# Minibinder variants against a Ligilactobacillus RloB domain-containing protein

Target sequence: MSRRKSKKKSNPPQIHVYCEGESEKIYLETLRNLIGIKNRHKLVVNSERKQGIDLYNYVRNKYKRHDFEYSPVDIIIVVDKDDTAIDELEKLKNKCLESDYLLIYSNTCFELWLLLHFEKVTFFTTRENLKYRLSNLLGRNYKKTDKRFFEQVVMNYDVALSNAAKMKSGIPDFEKNPYTNMFELLSKYFNMN

Starting binder: MSLAEQAEALMEKNFKDFPEAKKAMKDFQKAGMEDDSPDEMSPETLKALKKLLKAKMKALRELAGSPEKLEKFRANFNEAYYVAFKAINSQ

Predicted structure:
């Protein structure tokens, strides 16, 4: 009786995030280390070299096996649009809804979210032009694993939230560019105050 | 006028009522400009950044009762920080 209650009380609820790449993982871990997670929850971030629906399938199969020490209270899938067809994004959205996974999505890619820390984005985005803008900010080539850059960027997370507020609409439009709902991940789980 | 000089001017203008934030941002910019570490911030730069975050959050908590003053501080902070960031990463 008390052993089960003690185990649940002694283990912080876990939030599991699955990202396509290392940039997302390093960013989220850096932000967690700087400002923390709401309600003393534990954020676990995994980067996989899988995209879109393949990432979803990997995550779904992982949890079917029931081989985790701790069941997560929430599962989040973080993807880029890149060149993914819109009908495949709609399928991904529907699968995430069926599984009660939170879908975080950026058009064209995650680097949009990084750029929003410094400026409003009013132009049509591509991976190339986003990397070009980030490199100009750095005064050197942007690298996906540049921890020093991410440590400096996360200080300005509230600017990114403000710049993304203009992107909010009711239901996500996968044709809209630029668009990201990364703010939902931060607002829901990160310690914003 | 250099980016570093522009950032310092913004710090003087924007933080007249927040001397702790002003000092912390000046210290961060100086540490960052002197930091030649290739992949990570030096311990000194990271310490300065954490002090800057602490100063930022302290000011935001003091202003929590006044949404207009809170938003003005946030805008002023981010304006100066943006230029300081560019100064650090352009040199």

All structures and binding outcomes here were predicted by computer, not measured.

## Step 1: M to T at 57, Y to K at 81

Swapping M to T at position 57 and Y to K at position 81 sent computed binding far down, so neither was kept. On binder helix 4, Y81 had rested against target M155 and N156 and hydrogen-bonded to the Q152 backbone, while binder M57 only grazed the target. Losing the tyrosine seemed the likelier cause, but the variant could not be placed reliably on the target.

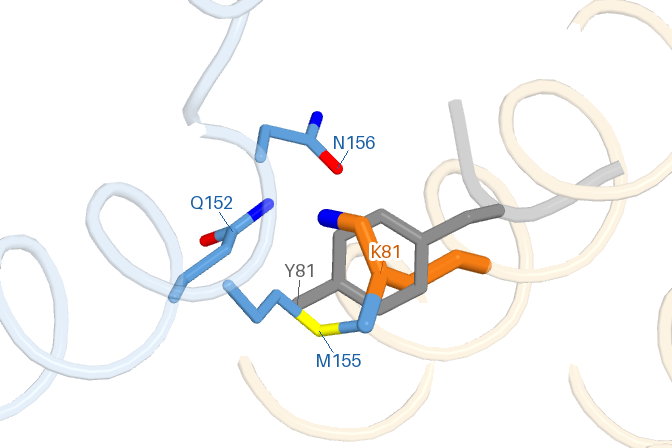
Y (gray) to K (orange) at position 81, with target Q152, M155 and N156 in blue. In every panel, a dashed line is a polar contact in that particular model; the text follows the consensus of the predictions, so the two can differ.

## Step 2: L to Y at 49

With L to Y at position 49, computed binding rose sharply, and this became the parent sequence. The leucine, on binder helix 3, had touched target E151 and M155. Tyrosine reached target L34, Q152 and M155 and hydrogen-bonded to the backbones of E151 and M155. In this version of the binder, the larger side chain probably fitted the patch more fully.

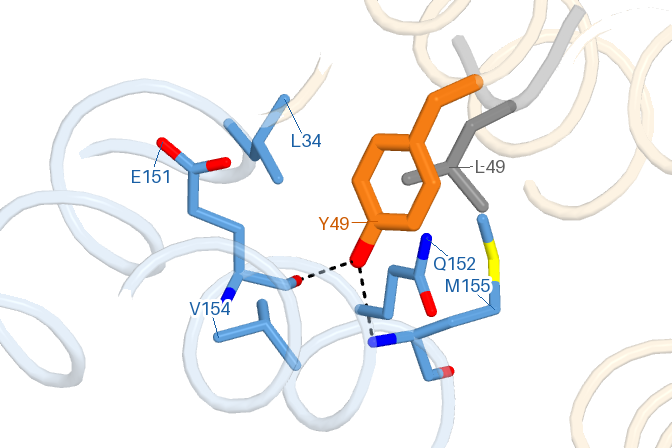
L to Y at position 49, with target L34, E151, Q152, V154 and M155.

## Step 3: M to L at 41

Changing M to L at position 41 left computed binding about level, and the parent sequence stood. Both versions of this loop residue lay against target R148, E151 and Q152 and bonded to E151 through their own backbone, suggesting that similarly sized nonpolar side chains served equally well.

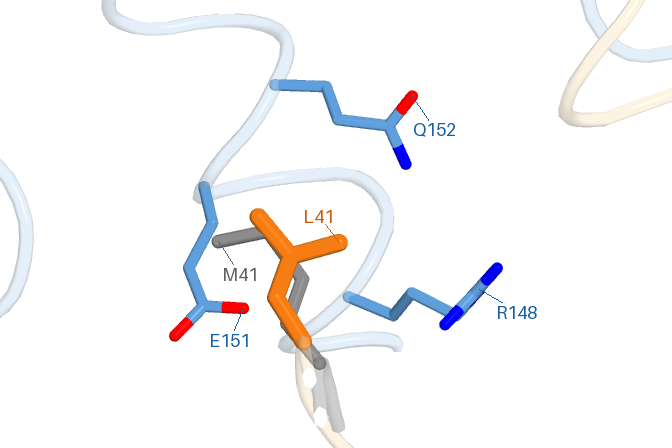
M to L at position 41, beside target R148, E151 and Q152.

## Step 4: E to D at 40, M to Y at 41

The swaps E to D at position 40 and M to Y at position 41 lowered computed binding and were dropped. The shorter D40 still touched target K147 but lost the salt bridge. Binder Y41 hydrogen-bonded to target Q152, but its backbone bond to E151 was gone. The bulky ring may have shifted the loop, though neither swap was tested alone.

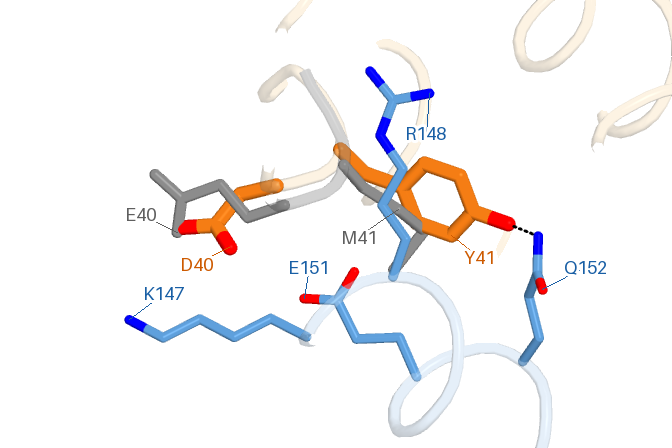
M to Y at position 41 and E to D at 40, with target K147, R148, E151 and Q152.

## Step 5: M to F at 57

After M to F at position 57, computed binding went down, so methionine stayed. It had only brushed target Y157 and N193, whereas phenylalanine pressed against both and against D158. Meanwhile binder N78 lost target V159, and binder Y82 lost target F118. Added bulk here may have disturbed the seating of helix 4.

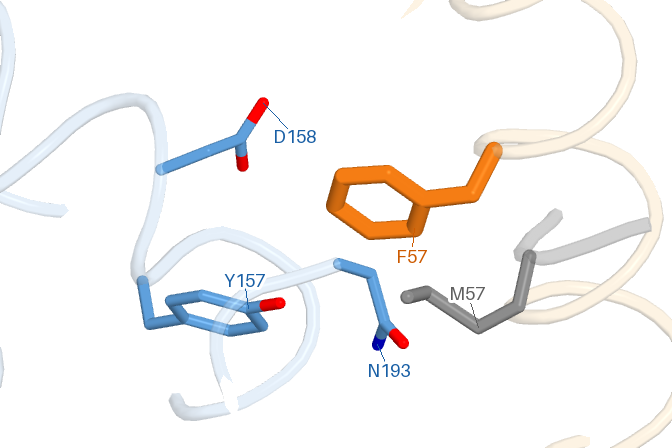
M to F at position 57, near target Y157, D158 and N193.

## Step 6: E to V at 40

Swapping E to V at position 40 made little difference to computed binding and was not adopted. Glutamate had formed a salt bridge with target K147 but sat near the like-charged E151. Valine touched both without a charge, and binder D39 took over the bridge, so gains and losses plausibly cancelled.

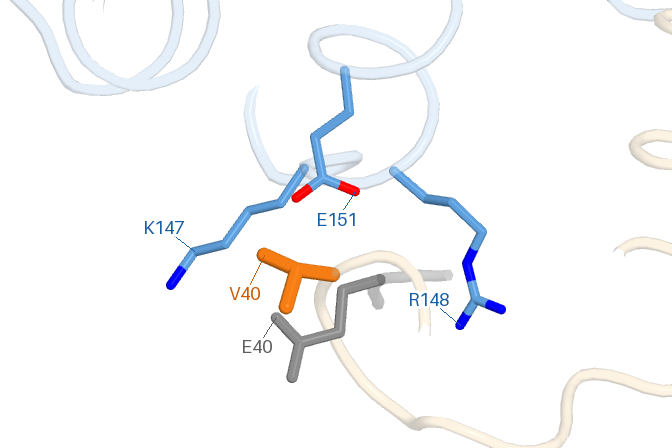
E to V at position 40, with target K147, R148 and E151.

## Step 7: Y to L at 49, N to R at 78

Combining Y to L at position 49 with N to R at position 78 drove computed binding steeply down, and the parent sequence was retained. Leucine kept only target M155, giving up L34, Q152 and the bonds to the target backbone. Binder R78 touched target V159 as asparagine had. Together with step 2, this pointed to position 49, without clearing the arginine.

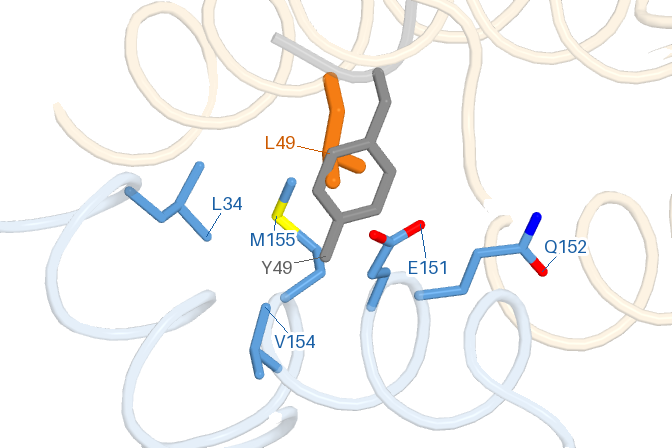
Y to L at position 49, with target L34, E151, Q152, V154 and M155.

## Step 8: Y to F at 49, F to V at 85

With Y to F at position 49 and F to V at position 85, computed binding went up, and both entered the parent sequence. Binder F49 lacked the hydroxyl's hydrogen bonds but lay against target L34, E151, V154 and M155, a largely nonpolar patch suited to a phenyl ring. The smaller V85 kept target L138 and Q152 while releasing F118 and F149. The hydroxyl thus appeared dispensable, though either swap could have supplied the gain.

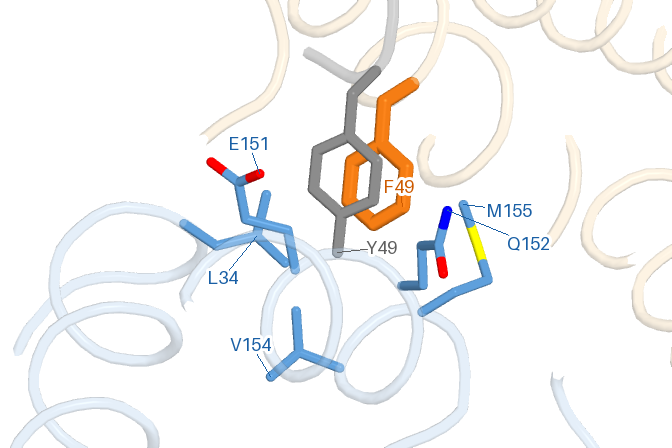
Y to F at position 49, with target L34, E151, Q152, V154 and M155.

## Step 9: F to M at 77, Y to I at 82

Changing F to M at position 77 and Y to I at position 82 raised computed binding, and the pair was carried forward. Binder F77 had touched target M155, but methionine found no lasting partner. Binder I82 gave up tyrosine's hydrogen bonds to target N156 and the H117 backbone, kept F118 and added L137. Binder N78 and Y81 also gained contact with target F118, so helix 4 may have settled better against this hydrophobic surface.

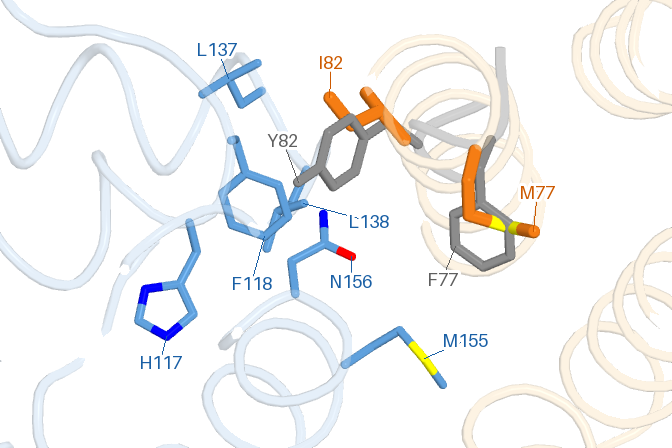
Y to I at position 82 and F to M at 77, with target H117, F118, L137, L138, M155 and N156.

## Step 10: L to M at 52, K to R at 56

Under L to M at position 52 and K to R at position 56, computed binding fell, and both were set aside. Binder M52 still met target M155. Binder R56 preserved lysine's salt bridge to target D158 and its bond to the M155 backbone, and added a hydrogen bond to N156. The contacts did not explain the decline.

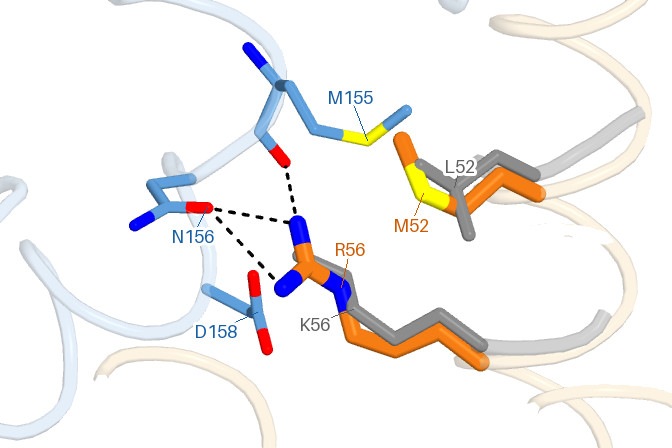
K to R at position 56 and L to M at 52, with target M155, N156 and D158.

## Step 11: F to A at 49, K to T at 56

Swapping F to A at position 49 and K to T at position 56 left computed binding roughly unchanged, and the parent sequence stood. Alanine touched only target M155, and threonine lost lysine's links to target M155 and D158. New contacts from binder L53 to target Y157 and binder L60 to target D158 may have compensated, but hardly explained such tolerance.

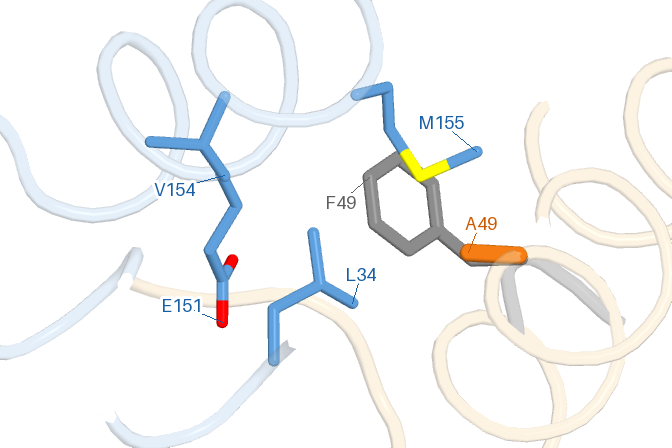
F to A at position 49, with target L34, E151, V154 and M155.

## Step 12: S to N at 37, F to L at 49

With S to N at position 37 and F to L at position 49, computed binding held steady, and neither was kept. The backbone of binder residue 37 still bonded to target R148. Leucine retained target M155 but lost L34, E151 and V154. The ring seemed to matter less than in steps 2 and 7, perhaps because helix 4 had since changed.

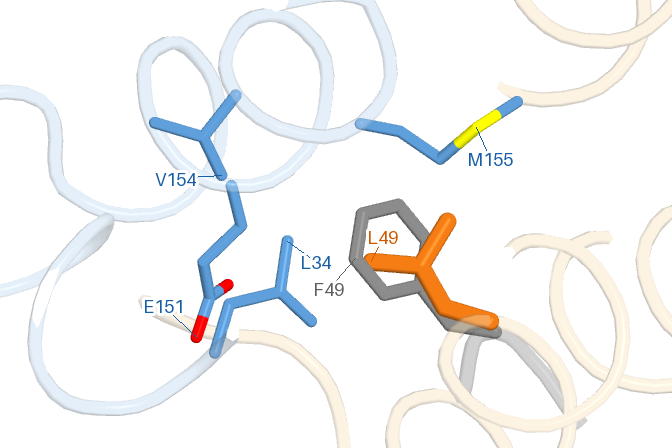
F to L at position 49, with target L34, E151, V154 and M155.

## Step 13: L to Q at 52, K to R at 86

The swaps L to Q at position 52 and K to R at position 86 brought a large drop in computed binding and were discarded. Binder L52 had lain against target M155, and binder K86 against target L137 and L138. No dependable complex emerged for the variant. A polar amide facing methionine seemed a likelier cause than exchanging one basic residue for another, but the effects were not separated.

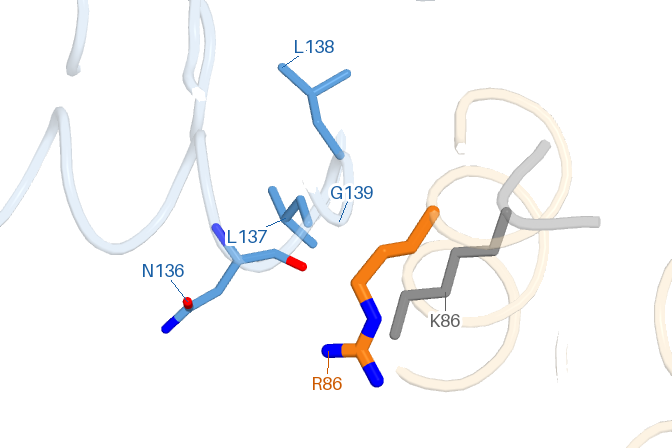
K to R at position 86, near target N136, L137, L138 and G139.

## Step 14: L to V at 53, Y to L at 81

After L to V at position 53 and Y to L at position 81, computed binding went far down, leaving the parent sequence in place. Valine kept target L34 but no longer reached M155. Binder L81 held target M155 and N156 but lost F118 and Q152, including the backbone hydrogen bond. As in step 1, removing Y81 accompanied a large loss, although the shorter residue 53 could have shared the blame.

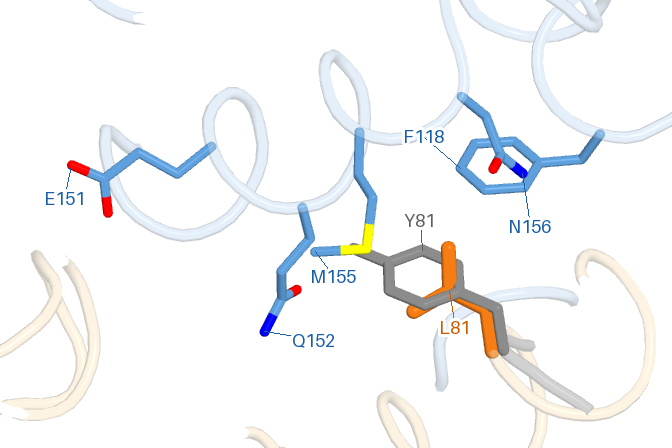
Y to L at position 81, with target F118, E151, Q152, M155 and N156.

## Step 15: D to Q at 39, K to Y at 86

Changing D to Q at position 39 and K to Y at position 86 scarcely moved computed binding, and neither was adopted. Binder Q39 kept the backbone-to-backbone bond with target R148. Tyrosine covered target L137 and L138 as lysine had and added G139, suggesting that position 86 did not need a charge.

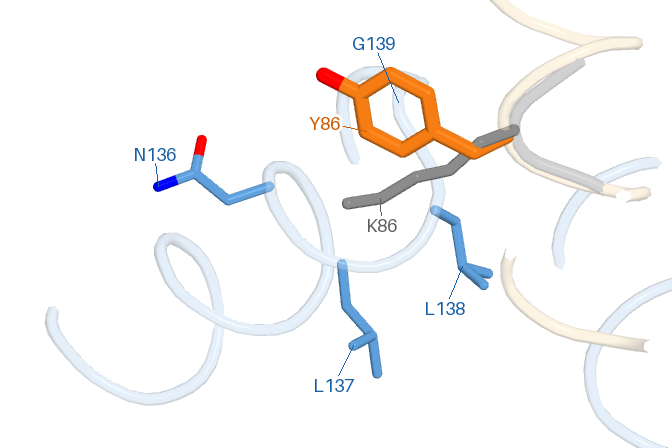
K to Y at position 86, near target N136, L137, L138 and G139.

## Step 16: D to G at 39

With D to G at position 39, computed binding stayed about the same, and aspartate was retained. Glycine made the same main-chain hydrogen bond to target R148, so this position appeared to work through its backbone.

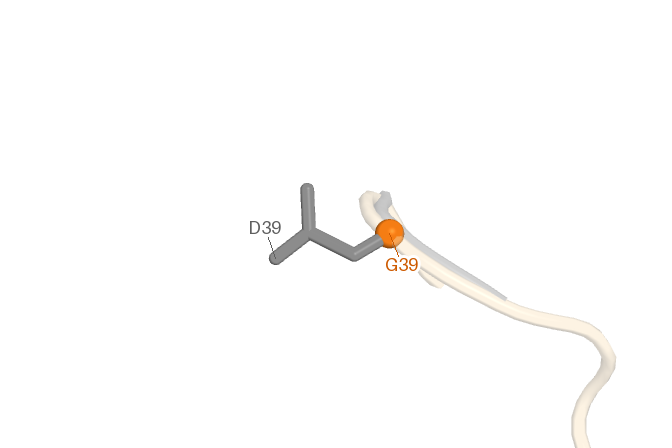
D to G at position 39, with no target residue near enough to draw.

## The resulting design and what the predictions favored

The best design was the parent sequence from step 9, with a confidently modelled interface and computed binding far above the start. It carried L to F at position 49, F to M at position 77, Y to I at position 82 and F to V at position 85.

Final binder: MSLAEQAEALMEKNFKDFPEAKKAMKDFQKAGMEDDSPDEMSPETLKAFKKLLKAKMKALRELAGSPEKLEKFRANMNEAYIVAVKAINSQ

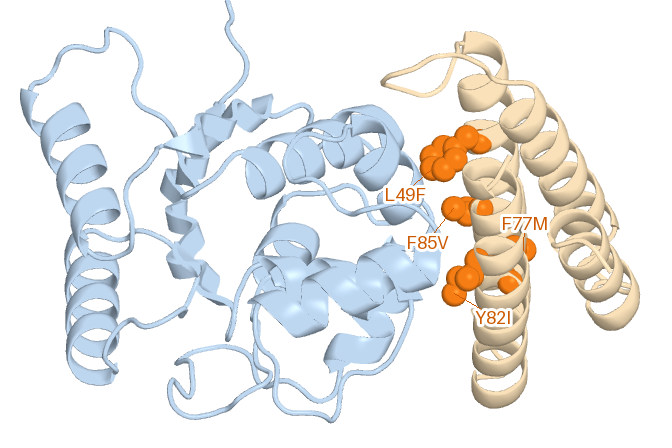
The final complex, with the target pale blue, the binder pale orange and side chains that differ from the start as orange spheres.

The predictions favored nonpolar cover around target M155, supplied by binder F49, L52, L53 and Y81, with Y81 also bonding to the target's Q152 backbone. Every variant altering L52, L53 or Y81 lowered computed binding, though each carried a second swap. An aromatic residue at 49 helped greatly with the original helix 4, but later paired swaps tolerated leucine or alanine, the latter even without the salt bridge from binder K56 to target D158.

On helix 4, the favored designs kept Y81 but carried smaller nonpolar residues around it: M77, plus I82 and V85 facing target F118, L137 and L138. None was tested alone. The binder loop held target R148 and E151 largely through its backbone, accepting varied side chains at 37, 39 and 40, and methionine or leucine at 41.

The predictions argued against phenylalanine at binder position 57 and, less directly, against tyrosine at 41, a polar residue at 52, a shorter one at 53 and the loss of Y81.